# Shaping an antibody against a HicA family toxin

A lone cysteine sits in a short loop between two strands of our target, a HicA family toxin of a type II toxin-antitoxin system from the Terrabacteria group. The site around it includes strands, helices and an acidic tail. All structures and binding effects here are computed predictions, and none was measured.

Target: MGRREKLLARIRNNPKGVRFEDLTKLLEWYGFELKRVKGSHHAYTRGCHNLIVPKRKPHLHSYVVKDALKILDELLEDEEDG

Starting antibody Fv: VH: QVQLVQSGAEVKKPGSSVKVSCKASGGRLSTYGISWVRQAPGQGLEWMGWIGPSYGNTNYAQKFQGRVIITADESSNTAYMELNSLKSEDTAVYYCAKPYIKYPNDNTPAIFIDLAIWGQGTMVTVSS VL: DIVLTQTPLSLPVSLGDQASISCRSSQSLQNVKGKNFLHWYLQKPGQSPKLLIYKASNRLSGVPDRFSGSGSGTDFTLKISRVEAEDLGVYFCSQDLENGPYTFGAGTKLELK

Predicted structure:
Amino acid sequence: MGRREKLLARIRNNPKGVRFEDLTKLLEWYGFELKRVKGSHHAYTRGCHNLIVPKRKPHLHSYVVKDALKILDELLEDEEDG
Amino acid sequence: QVQLVQSGAEVKKPGSSVKVSCKASGGRLSTYGISWVRQAPGQGLEWMGWIGPSYGNTNYAQKFQGRVIITADESSNTAYMELNSLKSEDTAVYYCAKPYIKYPNDNTPAIFIDLAIWGQGTMVTVSS
Amino acid sequence: DIVLTQTPLSLPVSLGDQASISCRSSQSLQNVKGKNFLHWYLQKPGQSPKLLIYKASNRLSGVPDRFSGSGSGTDFTLKISRVEAEDLGVYFCSQDLENGPYTFGAGTKLELK
């Protein structure tokens, strides 16, 4: 339905073909904030959740994408505040 | 909306323990986690720690390591803060607090604000 | 730990006055994108803290526009353009740049002369 949900679905369907810019946009849409950048390593946090996203072209390593999706699945499993 | 309702005031002796509860209504604790913050009379605010969405994922301020245990019970939607080996310096109001998240639209980042929604506080008095 | 130093600790005012409260941080609260992880709370007597301003300058919904936040890095200010009776209480700054410990300023008591 919404663009956020469509991006999430696209990333779920092809975690090996995900660009850095798409995953980091998705993380920000779900409330993660970029805290630090050290070399290629971009540290995103949302409360207790911390993800390191190593920038890489043309696509991120799939394990990075899968780790992010695991956290997002946990957050979205339950009710959200409005 | 989500409200956080805490257990009532307690009077304790030095060396004992206290366990304060924080029940959420209108939302699920497992989604956001809960922080605990205390305020001694006439003093400022001191963050004690939190329990995260996975329950058991805890982070404690160094000052409280070894004395504080933060837990949660998903079935009752209630978080707990237990403080052991109480001293007179532990006399304070104890608050639970949670984050707020807002999704303005599909094209902008969500707004995440920790410590946005607070319980009413629980006074714990430690005296001989 | 990041130390937040508020000044003044007490601010006596008359209703209608402008009030200004400073918060200084022992280290920068700004991330690489320029966002400042500094927040302002009001605590009225007998009540829990209430969030007013998040990320230095953003008013929470329902907070009157006489409240404004400014600053970046290590130096932040909360201003109240015309103090009303409902604004009296203790103001705290806080930071959540690190995922623990979150820290708070000591507070500024806004009270009638």
């Amino acid at each position: 339905m919404g663009r956020r949900e469509k991006l999430l679905a696209r990333i779920r369907n092809n975690p090996k073909g995900v660009r850095f810019e798409d995953l980091t946009k998705l993380l920000e849409w779900y409330g993660f904030e970029l805290k630090r950048v050290k070399g290629s390593h971009h540290a995103y946090t949302r409360g207790c959740h911390n993800l390191i996203v190593p920038k890489r072209k043309p696509h991120l390593h799939s394990y990075v994408v899968k780790d992010a999706l695991k956290i997002l699945d946990e957050l979205l499993e339950d009710e959200e505040d409005g | 909306q989500v409200q956080l309702v805490q257990s009532g005031a307690e009077v304790k002796k030095p060396g004992s323990s206290v366990k304060v509860s924080c029940k959420a209504s209108g939302g699920r604790l497992s989604t956001y986690g809960i922080s605990w913050v205390r305020q001694a009379p006439g003093q400022g605010l001191e963050w004690m720690g939190w329990i995260g969405p996975s329950y058991g994922n805890t982070n404690y301020a160094q000052k409280f390591q070894g004395r504080v245990i933060i837990t949660a019970d998903e079935s009752s939607n209630t978080a707990y803060m237990e403080l052991n080996s109480l001293k007179s310096e532990d006399t304070a109001v104890y608050y639970c607090a949670k984050p707020y998240i807002k999704y303005p639209n599909d094209n902008t980042p969500a707004i995440f604000i920790d410590l946005a929604i607070w319980g009413q506080g629980t006074m714990v008095t430690v005296s001989s | 730990d990041i130390v937040l130093t508020q000044t003044p600790l007490s601010l006596p005012v008359s209703l209608g006055d402008q009030a200004s409260i400073s918060c200084r941080s022992s280290q920068s609260l700004q991330n690489v994108k320029g966002k400042n992880f500094l927040h302002w709370y009001l605590q009225k007597p007998g009540q829990s803290p209430k969030l007013l301003i998040y990320k230095a300058s953003n008013r929470l919904s329902g907070v009157p526009d006489r409240f404004s936040g400014s600053g970046s890095g290590t130096d932040f200010t909360l201003k109240i353009s015309r103090v009303e009776a409902e604004d009296l209480g203790v103001y705290f700054c806080s930071q959540d740049l690190e995922n623990g410990p979150y820290t708070f300023g000591a507070g500024t008591k806004l009270e009638l002369k």

Binder residues carry HC (heavy chain) or LC (light chain), numbered sequentially along each chain; unprefixed residues belong to the target. Each variant is built on, and compared with, the reference, the best design so far.

## 1. HC S30T + W50L + F112M

HC S30 in CDR-H1 hydrogen-bonds to D78, HC W50 in CDR-H2 rests on C48, and HC F112 in CDR-H3 lies against G31, R46 and G47. Per the model, these edits probably lower affinity.

The threonine loses the hydrogen bond, the leucine still meets C48, and the methionine keeps only R46. A flat ring may cover exposed glycine backbone better than a flexible chain, but any of the edits could be responsible.

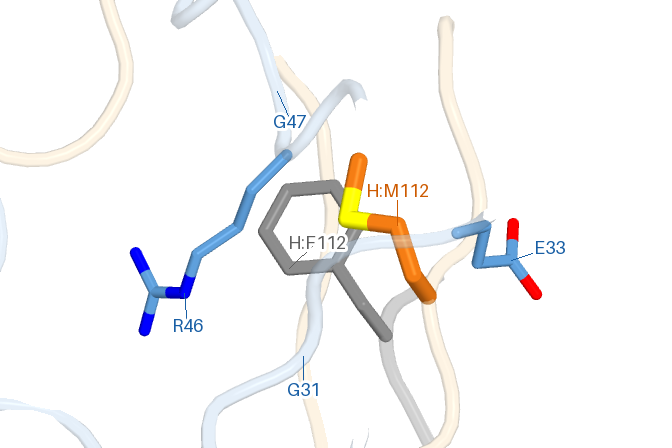
HC F112M beside G31, E33, R46 and G47, with the old side chain gray, the new one orange and target residues blue. Dashes in these pictures mark polar contacts in a single prediction; some don't hold up in repeat predictions, and the text doesn't count them.

## 2. HC F112S + LC K33Y

HC F112 covers G31, R46 and G47, while LC K33 in CDR-L1 touches L34 and forms a salt bridge with E28. In this variant, predicted binding is far weaker than in the reference.

The serine meets only E33, and the tyrosine keeps L34 without the salt bridge. New contacts elsewhere, including a salt bridge from HC D114 to K35, apparently cannot compensate.

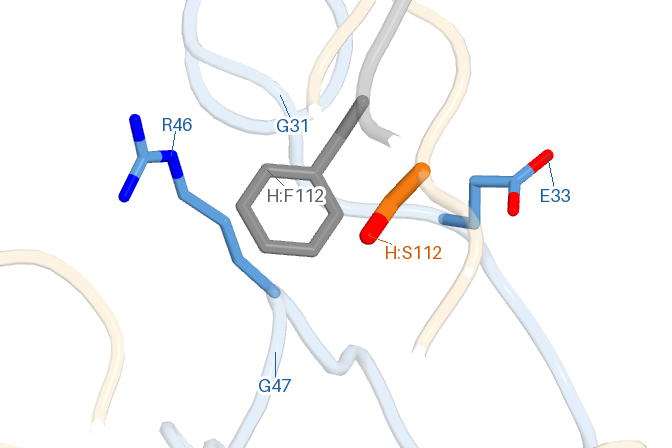
HC F112S with G31, E33, R46 and G47.

## 3. LC K33Q

The lysine that pairs with E28 and touches L34 now changes alone. The modelled interface is likely about as good as the reference's.

Glutamine keeps the L34 contact and gives up the salt bridge, which therefore seems dispensable. That points toward the lost phenylalanine in variant 2, although the tyrosine may also have done harm.

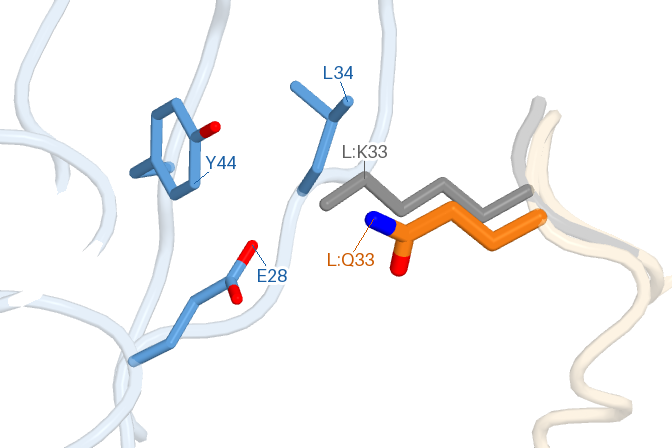
LC K33Q with E28, L34 and Y44.

## 4. HC S54G + A110I

HC S54 in CDR-H2 grazes E74. HC A110 in CDR-H3 touches Y30 and makes a backbone hydrogen bond with E28. With these edits, predicted affinity stays about where it was.

The glycine has no stable contact. The isoleucine reaches R4 and Y30, and its backbone bonds to W29. HC Y103 loses Y30, however, so contacts may simply be traded.

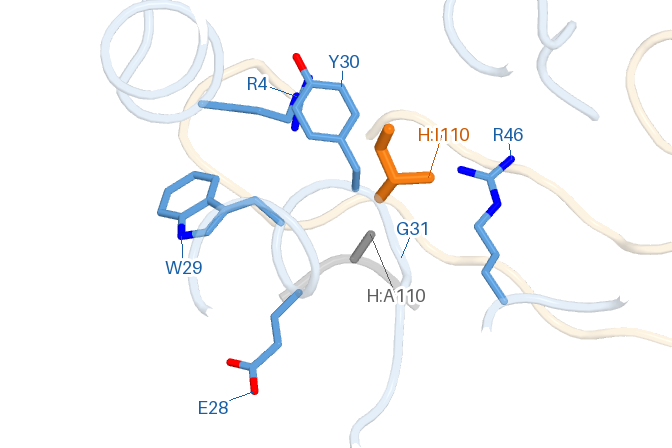
HC A110I with R4, E28, W29, Y30, G31 and R46.

## 5. HC R28K + LC Y102I

HC R28 in CDR-H1 brushes D78, and LC Y102 in CDR-L3 brushes G47. The binder with both edits is predicted to underperform the reference.

The lysine settles against D78, the isoleucine makes no lasting contact, and HC F112 loses G31. These small shifts do not clearly explain the decline.

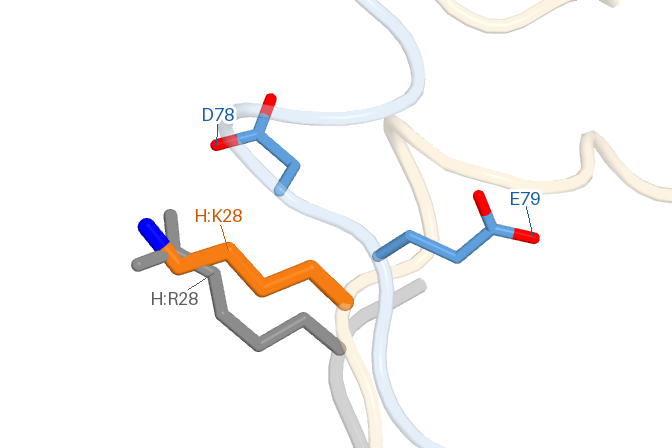
HC R28K with D78 and E79.

## 6. HC Y32R + LC F37W

HC Y32 in CDR-H1 only skims R46, while LC F37 in CDR-L1 lies on E33 and K35. The model suggests that this pair leaves affinity essentially unaltered.

The arginine forms salt bridges with D78 and D81, as suits an acidic tail. The tryptophan keeps only E33, and LC D96 loses its hydrogen bond to K35. Gains and losses may cancel.

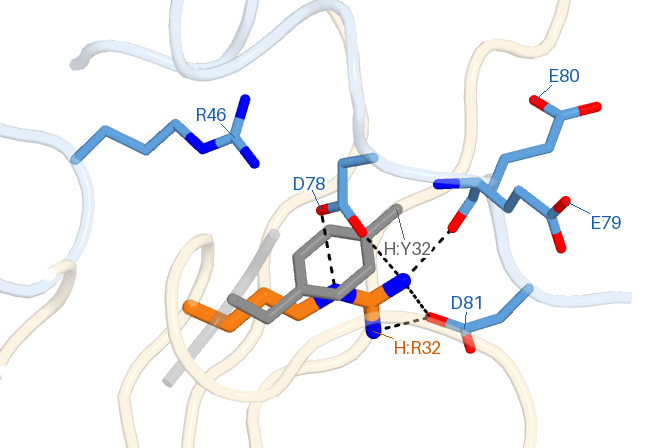
HC Y32R with R46, D78, E79, E80 and D81.

## 7. HC T108S

HC T108 in CDR-H3 makes glancing contact with W29. In this variant, the computed association with the target is stronger, and it becomes the reference.

The serine's backbone hydrogen-bonds to R4. Elsewhere, HC T31 and HC I101 gain E79, and HC Y100 gains G82. Removing the branching methyl group plausibly lets the loop settle differently.

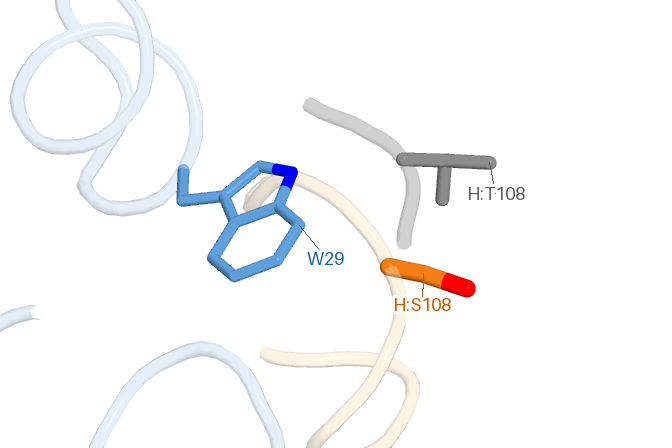
HC T108S with W29.

## 8. HC G33A + P53K + F112L

HC G33 in CDR-H1 is just within reach of C48, HC P53 in CDR-H2 rests on C48 and H49, and HC F112 covers G31, R46 and G47. The predicted interface is far worse than the reference's.

The alanine meets C48, but the lysine finds no steady partner and the leucine retains only R46. HC I101 also lets go of the tail. Losing two rings around the cysteine loop is a likely cause, though neither loss is isolated.

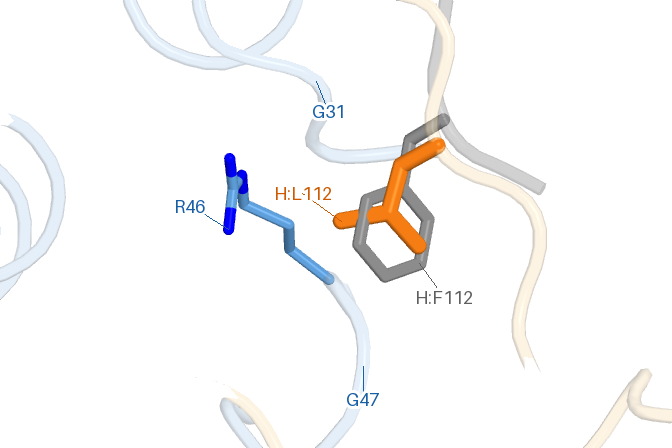
HC F112L with G31, R46 and G47.

## 9. HC G33Q

The glycine at the edge of C48 now changes alone. With glutamine here, expected affinity falls.

The new side chain contacts G47 and C48 and hydrogen-bonds to the C48 backbone. Meanwhile HC P53 loses C48 and H49, and HC I101 loses its backbone bond with G82. In this setting, the added bulk seems to displace more than it contributes.

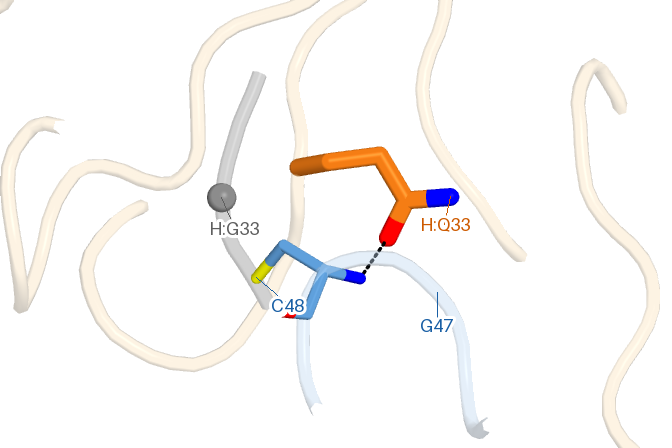
HC G33Q with G47 and C48.

## 10. HC Y55R + Y103R + A110W

HC Y55 in CDR-H2 has no stable contact. HC Y103 in CDR-H3 touches R4, Y30 and E79 and hydrogen-bonds to R46, E79 and D81. HC A110 touches Y30 and now bonds to the W29 backbone. This binder is predicted to outbind the reference, and replaces it.

HC R55 grazes I71, while HC R103 hydrogen-bonds with E79 and D81. HC W110 keeps the alanine's contacts and adds L76. Positive charge near the acidic tail and broader hydrophobic packing may both help, but their shares are unknown.

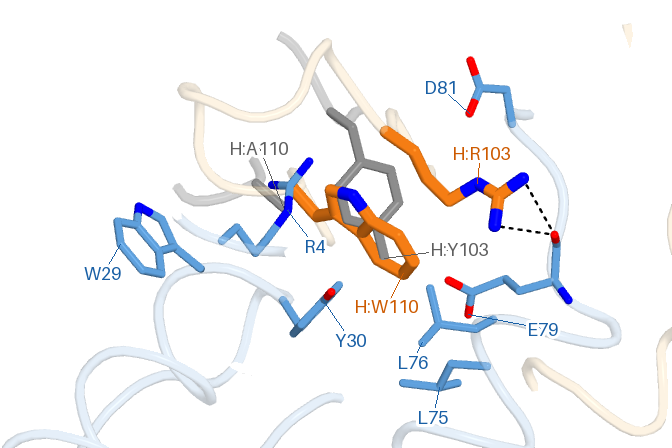
HC Y103R + A110W with R4, W29, Y30, L75, L76, E79 and D81.

## 11. HC T31G + G33Q + LC L97F

HC T31 in CDR-H1 rests on D78, HC G33 now has no steady contact, and LC L97 in CDR-L3 brushes K35 and R36. According to the model, affinity probably does not change.

The new glycine and phenylalanine touch the target only lightly. The glutamine again engages G47 and C48, and HC P53 again loses C48. New CDR-H1 hydrogen bonds to E77 and E80 may offset that loss, or the changed reference may tolerate glutamine better.

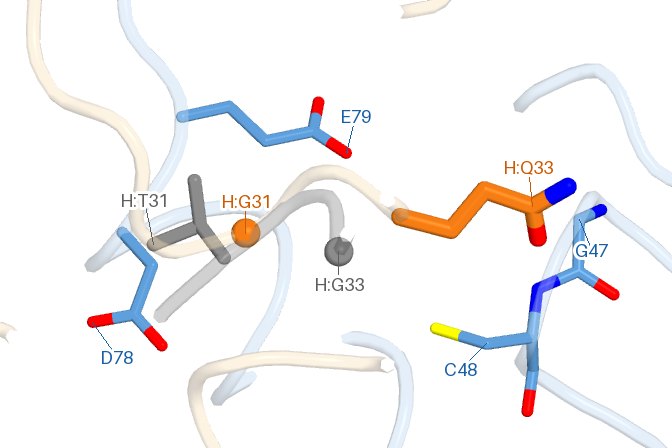
HC T31G + G33Q with G47, C48, D78 and E79.

## 12. HC I101E + R103Q

In CDR-H3, HC I101 lies on E79 and shares a backbone bond with G82, while HC R103 hydrogen-bonds with E79 and D81. Modelled binding in this variant is weaker than in the reference.

The glutamate gains a salt bridge with R46, but the glutamine only skims R4 and E79, and HC K98 and HC Y100 both lose G82. Making the loop more negative probably loosens its hold on the acidic tail.

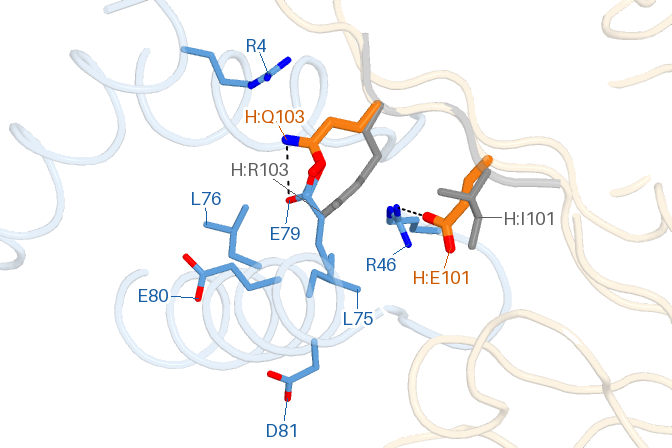
HC R103Q + I101E with R4, R46, L75, L76, E79, E80 and D81.

## 13. HC D106S + N107H

In CDR-H3, HC D106 lightly touches R4, and HC N107 lightly touches R3 and W29. The computed interface is likely on a par with the reference's.

The serine meets G2 and the histidine grazes W29. Neither forms a salt bridge with the nearby arginines, and tail contacts are both gained and lost, which fits the lack of change.

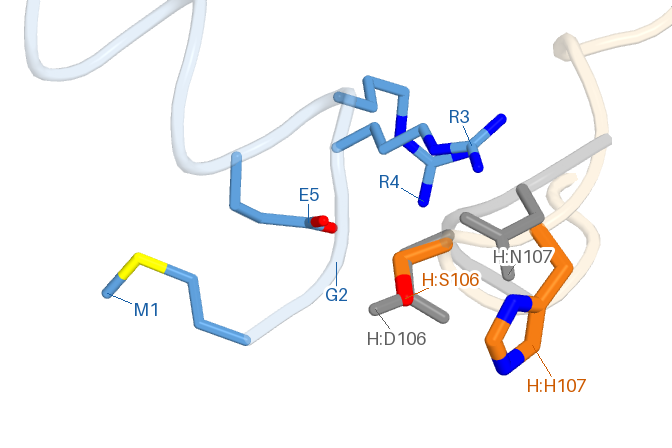
HC D106S + N107H with M1, G2, R3, R4 and E5.

## 14. LC L97F

The leucine at the fringe of K35 and R36 now changes alone. With this edit, predicted affinity holds roughly steady.

The ring sits more fully against both residues, but covering these long, flexible side chains evidently adds little.

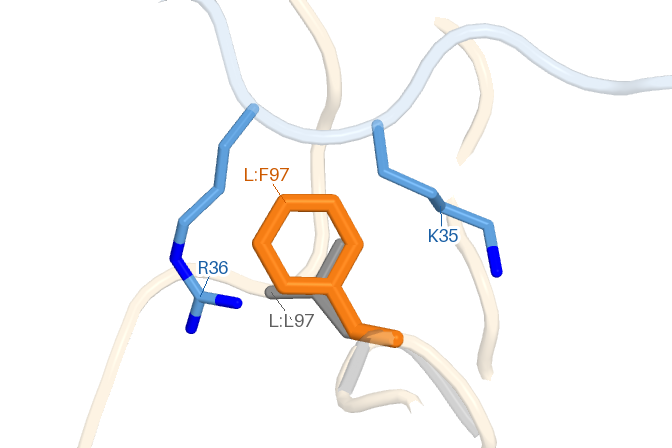
LC L97F with K35 and R36.

## 15. HC T31S + N107D

HC T31 rests on D78, and HC N107 only brushes R3 and W29. The binder with this pair is expected to outperform the reference, and takes its place.

The serine shifts to E79. The aspartate forms a salt bridge with R3 and hydrogen-bonds to the R3 and R4 backbone, despite the like charge of E5 nearby. A carboxylate suits the start of a helix, where backbone NH groups are free. It is the likelier contributor, though it is not tested alone.

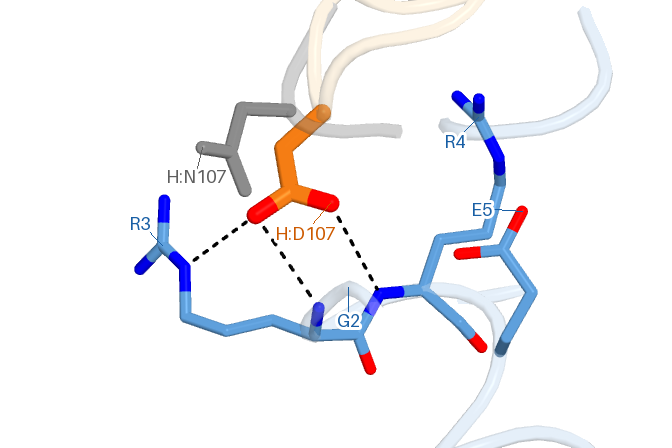
HC N107D with G2, R3, R4 and E5.

## What the target wants

Variant 15 is the overall best. It carries HC T31S + Y55R + Y103R + N107D + T108S + A110W, has a confidently modelled interface, and is predicted to bind far better than the start.

Final design: VH: QVQLVQSGAEVKKPGSSVKVSCKASGGRLSSYGISWVRQAPGQGLEWMGWIGPSRGNTNYAQKFQGRVIITADESSNTAYMELNSLKSEDTAVYYCAKPYIKRPNDDSPWIFIDLAIWGQGTMVTVSS VL: DIVLTQTPLSLPVSLGDQASISCRSSQSLQNVKGKNFLHWYLQKPGQSPKLLIYKASNRLSGVPDRFSGSGSGTDFTLKISRVEAEDLGVYFCSQDLENGPYTFGAGTKLELK

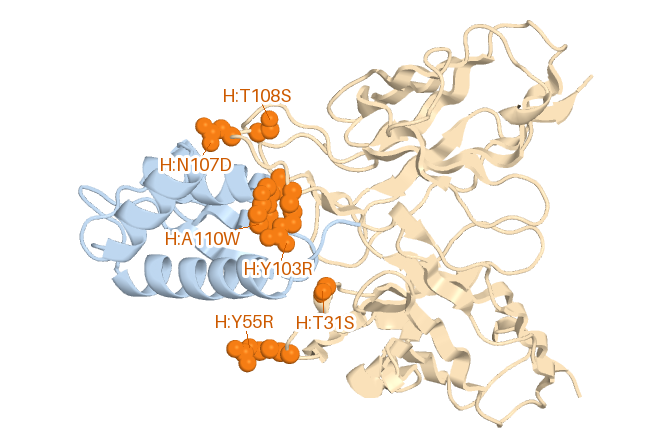
The final complex, with the target pale blue, the binder pale orange and side chains that differ from the start as orange spheres.

The predictions favor a CDR-H3 that spans the site: an acid at HC 107 for R3 and the helix start, a small serine at HC 108, and a large aromatic at HC 110 against Y30 and L76. Only the serine's benefit is isolated. They also favor keeping HC F112 over R46 and G47, since every variant replacing it does worse, always alongside other edits.

The acidic end of the target appears to suit arginines at HC 28, 55 and 103, with HC I101 holding E79 and G82. Around C48, the models favor retaining HC W50, HC P53 and a small residue at HC 33. The light chain holds the strand from E33 to V37, notably through LC K35 and LC K55 at E33, while LC 33 and LC 97 tolerate some change.

The predictions argue against shrinking the rings around the cysteine loop, crowding that loop, or making CDR-H3 more negative where it faces the tail.